Client: The target is the SpoIIAA-like protein from Mariprofundus micogutta, with this sequence: MSSHYDDDLNIIFASSIGEVSLDDLMSYYSMISSYDLKEGYRVFVDYSDISLKLAERDIPKMAEARNELVLSPDRTKIAVYCNKDLVFGLARMYQMLLDQEHYDLRVFRDKDEARKWLGI

The starting nanobody, numbered sequentially along its chain, is: QVQLQESGGGLVQPGGSLRLSCSASGSTISGYFMGWYRQALGKQRELVANIASLGGTFYIDSVKGRFTISRDNAKNMVYLQMNSLKPEDTAVYFCNAVNVFREETDEDYAYWGQGTQVTVSS

Here is the predicted structure of the unmutated complex.
């Protein structure tokens, strides 16, 4: 998992090339907590080139960790772009386990729709 | 294609226990993401617990250690064991089934039961 914070857009751009494990995702959560995020930051996650090494049982652990990582008083918009059915299904499981008071996560099969939803 | 029917609700004293059951028909639940939600009077429906197709579970903080979600795919059943009940657990409880491979706009994305009332009175 790699990421950067675009200060001008107030967006975290995250992506993966190749294999991603649960440990990689936990390291990603640690990395984003170190960013100097503005209020109302948004997230774009690109999983189009991912080789996901996650089991269904890992998804609740990811969601729990993210639910404890509230970095803004605003409800955080997260757009997840993926084009593979397995990744889509796992992302939807994750979506359903997120705290809806703090996160508005949406899964997209179309990159342009994801960008439009984020206002970019 | 999936019909869900909740049962096991009722009136209970604080500190008591109830076991909710969700019976599914029309299709097997073995591939579905199952959950229990609740809606108290005048409030929005909130998640209580989820159980994934292979048994991974999630609980909201207010019920952790008191509630247990389980599933029996052979019987097409999902359960919520509720222990140490409190007045704030009073709500209509709904069973839910989601096909995570369907888009949210698809008719067959999610199925809901009619709900069962749980009342915890002092």
């Amino acid at each position: 998992m790699s990421s950067h914070y675009d200060d001008d857009l107030n967006i975290i751009f995250a992506s993966s090339i190749g294999e991603v494990s649960l440990d990689d995702l936990m390291s990603y959560y640690s990395m984003i907590s170190s960013y100097d995020l503005k209020e109302g930051y948004r997230v774009f996650v690109d999983y189009s080139d991912i080789s996901l090494k996650l089991a269904e049982r890992d998804i609740p652990k990811m969601a729990e960790a993210r639910n404890e990582l509230v970095l803004s008083p605003d409800r955080t918009k997260i757009a997840v772009y993926c084009n593979k059915d397995l990744v889509f299904g796992l992302a939807r499981m994750y979506q359903m386990l997120l705290d809806q008071e703090h996160y508005d996560l949406r899964v997209f099969r179309d990159k342009d729709e994801a960008r439009k939803w984020l206002g970019i | 294609q999936v019909q869900l029917q909740e049962s096991g609700g009722g009136l209970v004293q604080p500190g008591g226990s109830l076991r909710l059951s969700c019976s599914a028909s029309g299709s097997t639940i073995s591939g579905y993401f199952m959950g229990w939600y609740r809606q108290a009077l005048g409030k929005q429906r909130e998640l209580v617990a989820n159980i994934a197709s292979l048994g991974g579970t999630f609980y909201i903080d207010s019920v952790k250690g008191r509630f247990t979600i389980s599933r029996d795919n052979a019987k097409n059943m999902v359960y919520l064991q509720m222990n140490s009940l409190k007045p704030e657990d009073t709500a209509v409880y709904f069973c839910n089934a989601v096909n995570v491979f369907r888009e949210e706009t698809d008719e067959d994305y999610a199925y809901w039961g009619q709900g069962t009332q749980v009342t915890v009175s002092s």

Consultant: Every structure and binding effect here is a computed best guess, not a measurement.

Client: The first mutant is S53R+L54N, in CDR2, where Ser53 and the Leu54 backbone hydrogen-bond to target Glu56, and Leu54 also rests against it. Is predicted binding preserved, improved or reduced?

Consultant: Reduced. No reliable binding pose emerges. Arginine could in principle pair with glutamate, but its bulk, or the loss of leucine, may unsettle the loop. The starting design remains the template, our best so far.

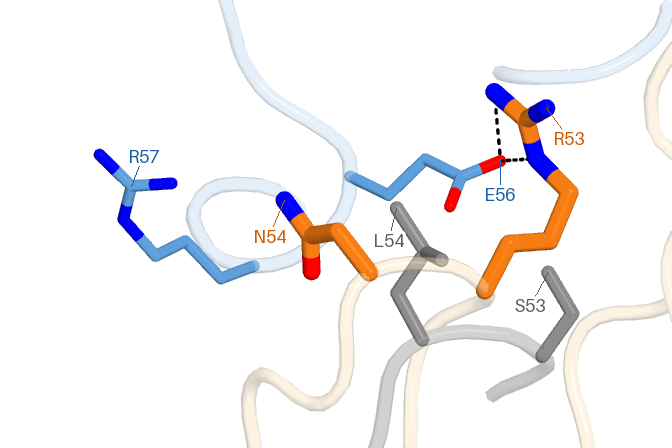
S53R+L54N beside target Glu56 and Arg57, with old side chains gray, new ones orange and target residues blue. Only one of the repeated predictions is pictured each time, with dashes for its possible hydrogen bonds; the text counts only contacts that most of the models share.

Client: L54M+F101V changes that same leucine and CDR3's Phe101, which lies against target Asp85 and Gly89. Would it help or hurt?

Consultant: Hurt, by prediction, and the binder's placement becomes uncertain. Glycine leaves a helix surface open for a broad ring, which valine may be too short to replace.

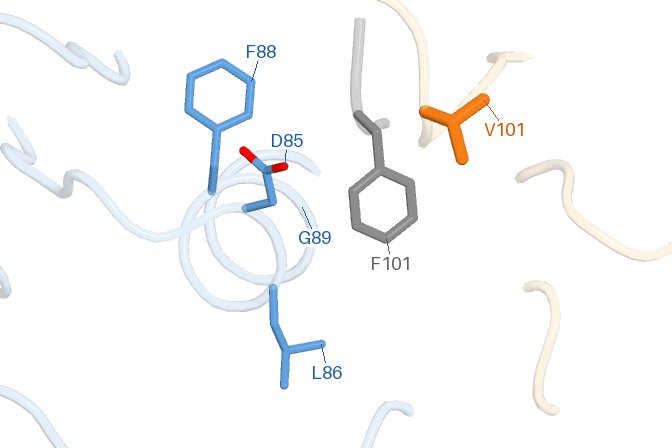
F101V, overlaid on the template's pose, near target Asp85, Leu86, Phe88 and Gly89.

Client: S53N+F101Y alters the serine bonded to target Glu56 and the ring over target Gly89. Is it favourable or unfavourable?

Consultant: Favourable in the model, so it becomes the template. Tyr101 covers target Leu86 and Gly89 and hydrogen-bonds to Glu56, which Asn53 now only leans on. Binder Leu54 shifts toward target Arg57, and binder Tyr109 loses its packing on target Arg92. Keeping the ring while adding a polar group plausibly helps, though the edits can't be separated.

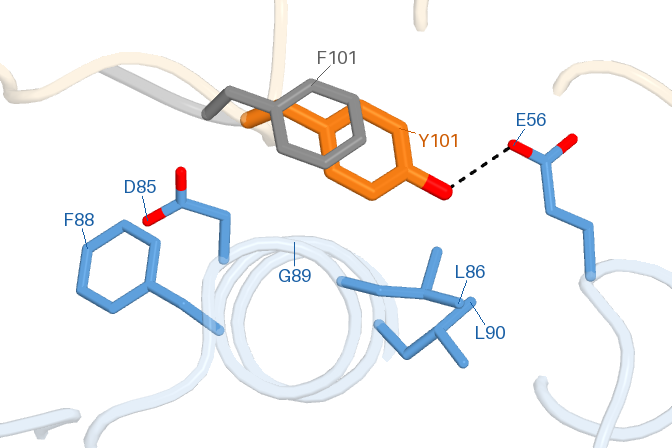
F101Y among target Glu56, Asp85, Leu86, Phe88, Gly89 and Leu90.

Client: Binder Gly56 grazes target Pro60 and Leu97, and binder Glu103 forms a salt bridge with target Arg109. How does G56R+E103A compare with the template?

Consultant: It is predicted to bind much worse, with no dependable pose. Alanine cannot make the salt bridge, and arginine may crowd the CDR2 turn or restrict a backbone that needs glycine's freedom.

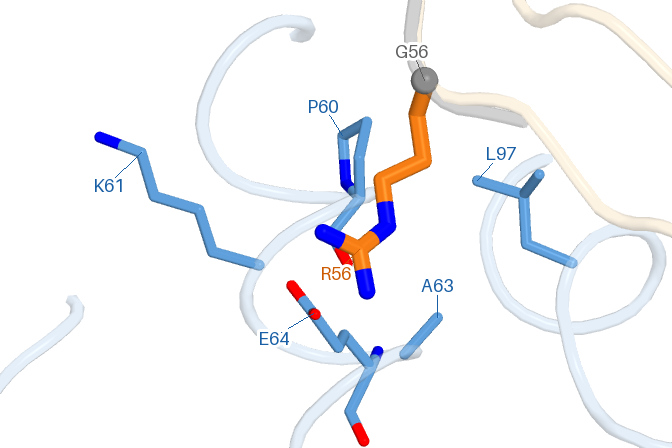
G56R, overlaid on the template's pose, near target Pro60, Lys61, Ala63, Glu64 and Leu97.

Client: CDR1's Phe33 contacts target Met93, Met96 and Leu97, while CDR3's Val100 sits on target Gly89, Arg92 and Met93. Would F33V+V100I be a stronger or weaker candidate?

Consultant: Stronger, the prediction suggests, and both edits join the template. Val33 touches only Met96, while Ile100 keeps all of valine's partners. Binder Glu103 gains contact with target Phe88, although both binder tyrosines, 101 and 109, lose hydrogen bonds. The contacts don't readily explain the gain; perhaps the resized side chains fit the methionine-rich surface more comfortably.

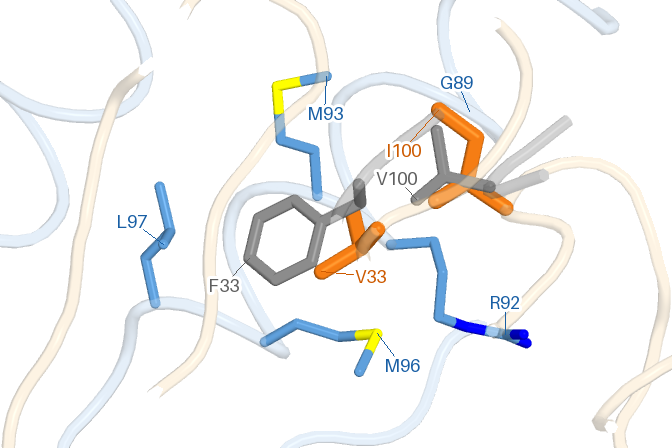
F33V+V100I against target Gly89, Arg92, Met93, Met96 and Leu97.

Client: Binder Gly56 still skims target Pro60 and Leu97, and Tyr101 covers target Asp85 and Gly89. Does G56L+Y101V make the binder less effective?

Consultant: Yes, far less effective by prediction, with no convincing complex. Both edits repeat earlier themes, a side chain replacing glycine and valine replacing a ring, so either could be responsible.

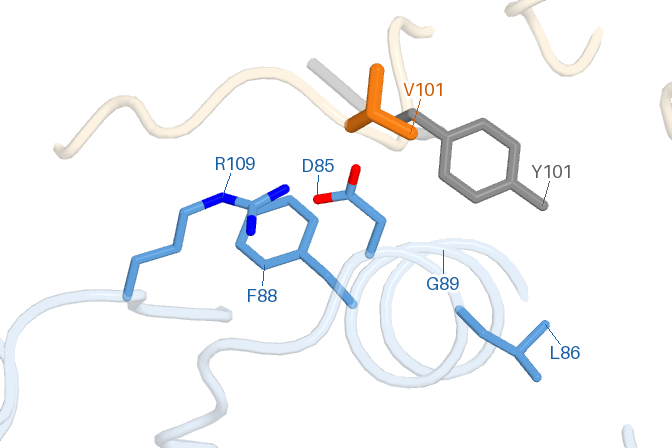
Y101V near target Asp85, Leu86, Phe88, Gly89 and Arg109.

Client: In CDR3, Glu103 touches target Phe88 and pairs with target Arg109, while the binder's own Tyr109 brushes target Arg92. Does E103R+Y109M preserve, improve or reduce binding?

Consultant: It sharply reduces predicted binding, and the pose is unresolved. The charge reversal would put one arginine beside another, probably turning attraction into repulsion, and methionine lacks tyrosine's flat face.

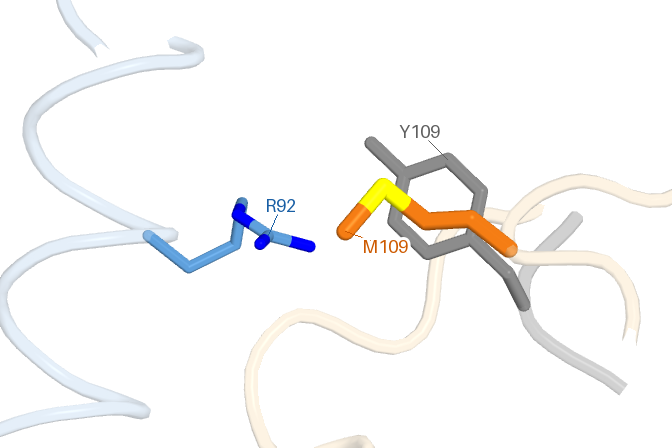
Y109M, overlaid on the template's pose, beside target Arg92.

Client: In CDR2, Asn50 hydrogen-bonds to the backbone of target Met96, and Asn53 lightly touches target Glu56. Would N50I+N53D help or hurt?

Consultant: Hurt badly, according to the model, which settles on no clear pose. Isoleucine's side chain cannot make that hydrogen bond, and aspartate would bring negative charge near a glutamate. Both are plausible costs.

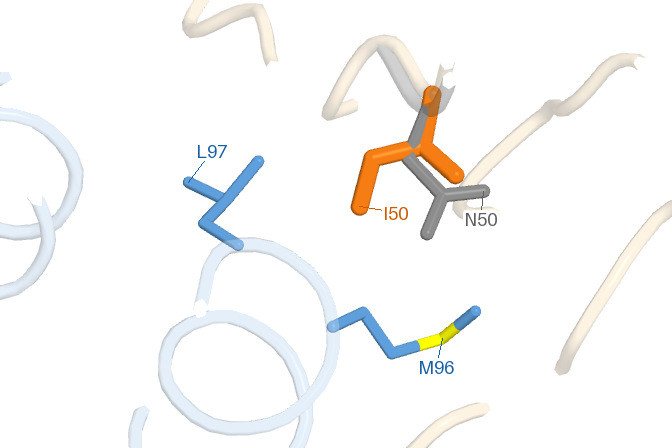
N50I, overlaid on the template's pose, near target Met96 and Leu97.

Client: Binder Tyr101 lies over target Asp85 and Gly89, and Arg102 makes a backbone hydrogen bond with target Arg92. Is Y101F+R102L favourable or unfavourable?

Consultant: Strongly unfavourable as computed, with no trustworthy pose. Phenylalanine was compatible with a pose in the starting design, so I suspect the leucine more. A backbone bond needs no particular side chain, but a hydrophobic one might reshape the loop.

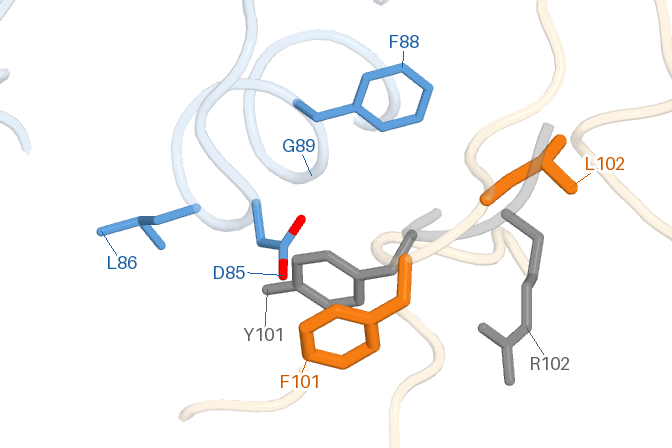
Y101F+R102L near target Asp85, Leu86, Phe88 and Gly89.

Client: Binder Leu54 rests on target Glu56, and Tyr109 just reaches target Arg92. How does L54V+Y109L compare with the template?

Consultant: Its expected binding is much worse, and its position is uncertain. Valine shortens the reach toward Glu56, and leucine removes an aromatic ring. Such light contacts hardly explain so large a drop, so loop shape may matter too.

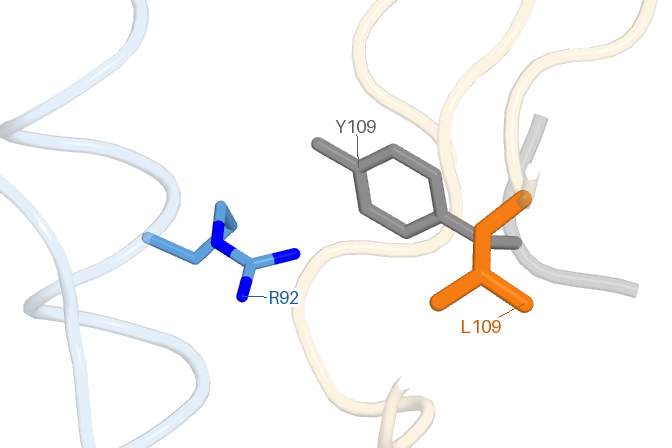
Y109L, overlaid on the template's pose, beside target Arg92.

Client: CDR2's Ala52 touches target Met93, and Ile100 spans target Gly89, Arg92 and Met93. Would A52V+I100L be a stronger or weaker candidate?

Consultant: Weaker, it seems from the model. Val52 adds contact with target Leu97 and binder Glu104 hydrogen-bonds to target Gln95, but Leu100 loses Gly89. Valine and isoleucine at 100 both reach that glycine, so branching close to the backbone may suit this spot.

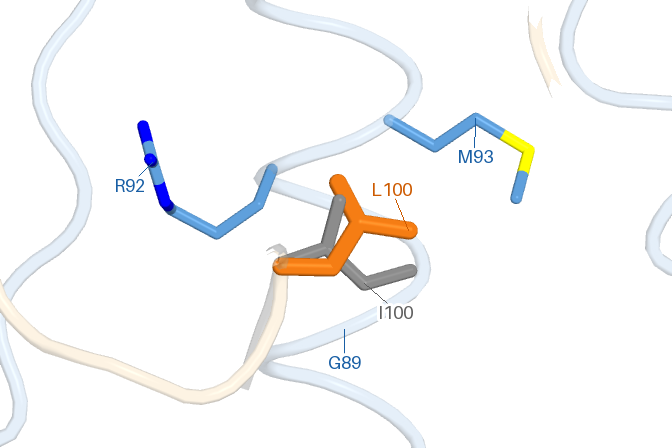
I100L against target Gly89, Arg92 and Met93.

Client: L54N+T57R changes the leucine lying on target Glu56 and a CDR2 threonine at the edge of target Leu97. Does it make the binder less effective?

Consultant: Yes, much less so in the prediction, which yields no reliable pose. Asparagine gives up leucine's nonpolar surface, and arginine may sit poorly beside a hydrophobic patch.

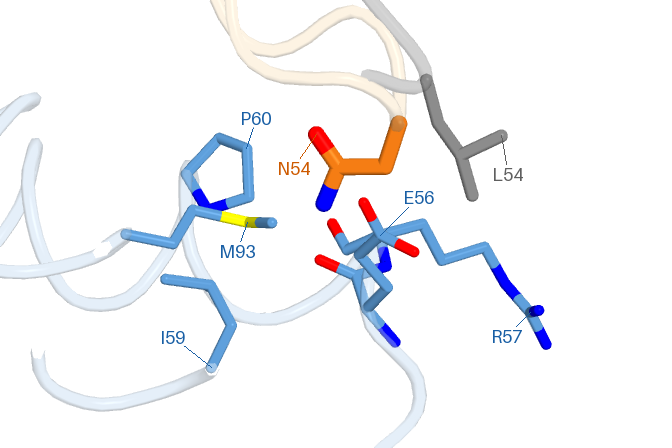
L54N, overlaid on the template's pose, near target Glu56, Arg57, Ile59, Pro60 and Met93.

Client: Binder Ala52 contacts target Met93, and the Arg102 backbone bonds to target Arg92. With A52I+R102K, is binding preserved, improved or reduced?

Consultant: Greatly improved, by prediction, making this the template. Ile52 reaches target Glu56, Pro60, Met93 and Leu97, apparently filling space between two helices. The binder's Asn53 and Leu54 backbones now hydrogen-bond to Glu56, and Val33 gains contact with Met93. Lys102 keeps the backbone bond, while binder Glu103 loses its salt bridge. The new contacts point mainly to isoleucine, though it isn't tested alone.

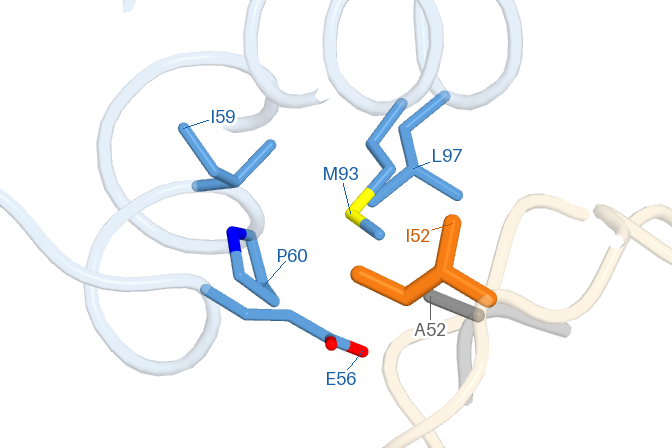
A52I among target Glu56, Ile59, Pro60, Met93 and Leu97.

Client: I52A+A110K changes the isoleucine nestled among those target residues and a CDR3 alanine with no consistent target contact. Would it help or hurt?

Consultant: Hurt considerably, the model suggests. Ala52 reaches only Met93, and both CDR2 backbone bonds to Glu56 vanish. Binder Leu54 picks up target Arg57 and the Glu103 salt bridge returns, without making up the loss. Lys110 has no consistent contact either, which strengthens the case for Ile52.

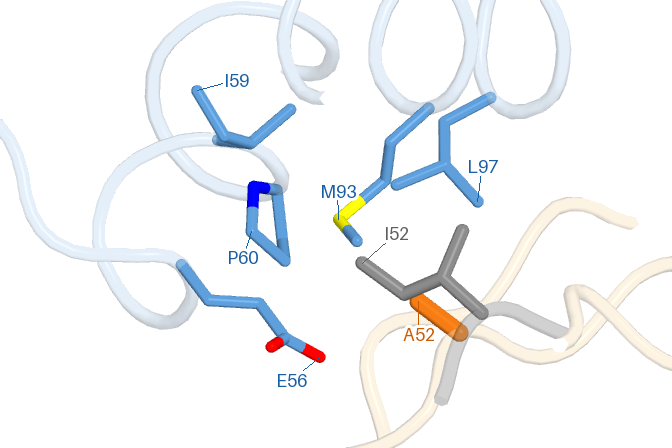
I52A among target Glu56, Ile59, Pro60, Met93 and Leu97.

Client: CDR2's Phe58 lies along target Leu97, Leu98 and Asp99, and binder Tyr109 now presses on target Arg92. Is F58L+Y109W favourable or unfavourable?

Consultant: Unfavourable in the prediction. Leu58 keeps the same partners, but Trp109 only grazes Arg92. Binder Ile52 loses target Glu56, while Leu54 gains target Arg57. The larger ring may fit less well, or leucine may cover its patch less fully.

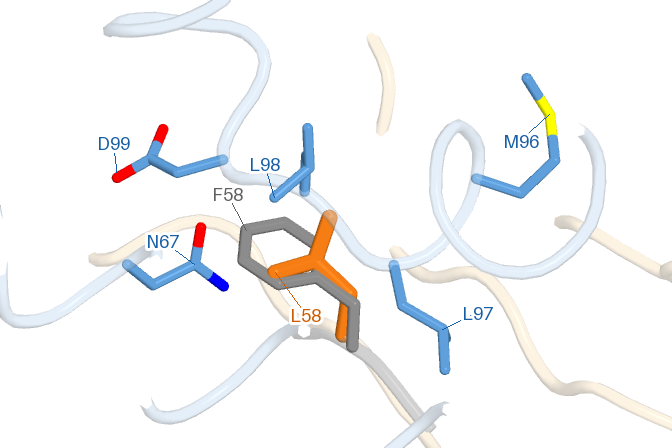
F58L near target Asn67, Met96, Leu97, Leu98 and Asp99.

Client: CDR2's Gly55 skims target Glu56, and Tyr109 rests on target Arg92. How does G55H+Y109H compare with the template?

Consultant: Its modelled binding is far worse. His55 finds no lasting partner, and His109 scarcely meets Arg92. Binder Ile52 and Asn53 lose their hold on Glu56, and Val33 leaves target Met93. Replacing the glycine may distort the CDR2 turn.

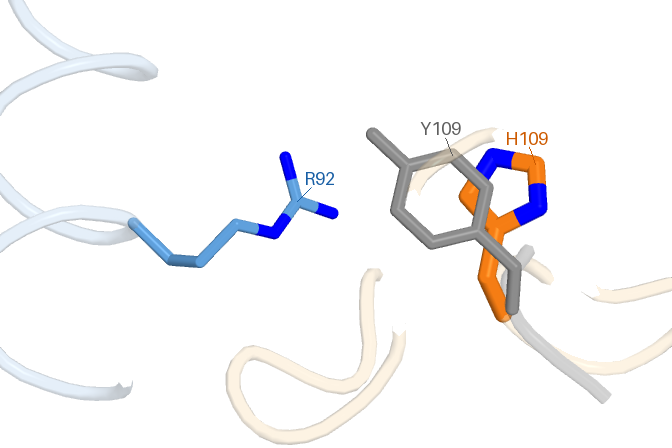
Y109H beside target Arg92.

Client: Binder Asn50 touches target Met96 and bonds to its backbone, while Phe58 covers target Leu97, Leu98 and Asp99. Would N50F+F58R be a stronger or weaker candidate?

Consultant: Much weaker, it appears, with no credible pose predicted. Phenylalanine at 50 adds bulk and cannot form the hydrogen bond. Arginine at 58 might pair with Asp99, but is probably a poor match for the leucines.

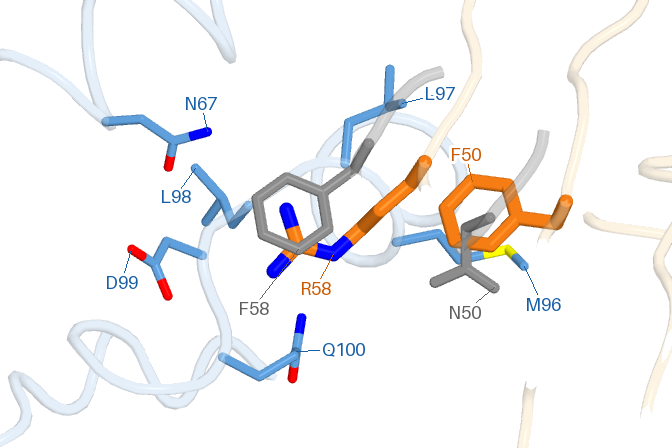
N50F+F58R near target Asn67, Met96, Leu97, Leu98, Asp99 and Gln100.

Client: Binder Gly56 lightly contacts target Pro60 and Leu97, and Tyr109 lies against target Arg92. Does G56Y+Y109K make the binder less effective?

Consultant: Yes, far less effective as modelled. Tyr56 settles on Pro60, but binder Ile52 loses both Pro60 and Glu56, and Val33 loses Met93, suggesting the ring displaces the central packing. Lys109 makes no stable contact, perhaps repelled by Arg92. Binder Asp61 also ends up near the like charges of target Asp99 and Glu101.

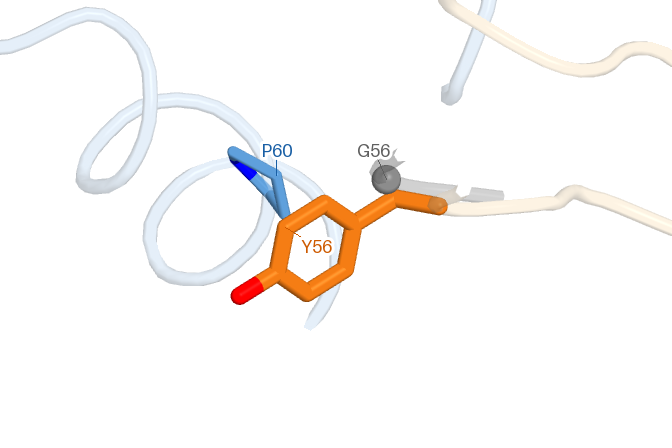
G56Y beside target Pro60.

Client: Which design is best overall?

Consultant: The one carrying F33V+A52I+S53N+V100I+F101Y+R102K, which has a confidently modelled interface and is predicted to bind far better than the start. Its sequence is: QVQLQESGGGLVQPGGSLRLSCSASGSTISGYVMGWYRQALGKQRELVANIINLGGTFYIDSVKGRFTISRDNAKNMVYLQMNSLKPEDTAVYFCNAVNIYKEETDEDYAYWGQGTQVTVSS

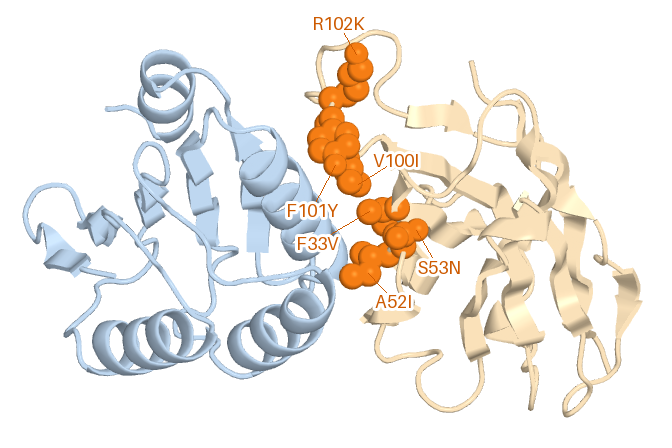
The whole final complex, with the target pale blue, the binder pale orange and side chains that differ from the start as orange spheres.

Client: So what does this target want from a binder?

Consultant: The predictions favour close hydrophobic packing around target Met93, Met96 and Leu97, though paired edits make each preference an inference. On the binder, that means isoleucine at 52 reaching toward target Pro60, supported by valines at 33 and 98, isoleucine at 100 and phenylalanine at 58.

Around this centre, they favour Asn50 bonding to the target's Met96 backbone, and the backbones of Asn53 and Leu54 holding target Glu56. In CDR3, they favour an aromatic ring at 101 over target Gly89, lysine or arginine at 102, and tyrosine at 109 against target Arg92. Binder Glu103 lies on target Phe88 and Arg109, and Glu104 forms a salt bridge with target Arg106.

The predictions argue against side chains at binder glycines 55 and 56, hydrophobic replacements for Asn50, shrinking 52 or 101, and positive charge at 103. Every mutant replacing binder Leu54 or Tyr109 also fares worse. Added contacts alone are not enough: a larger side chain seems useful where it fills a gap and leaves its neighbours seated.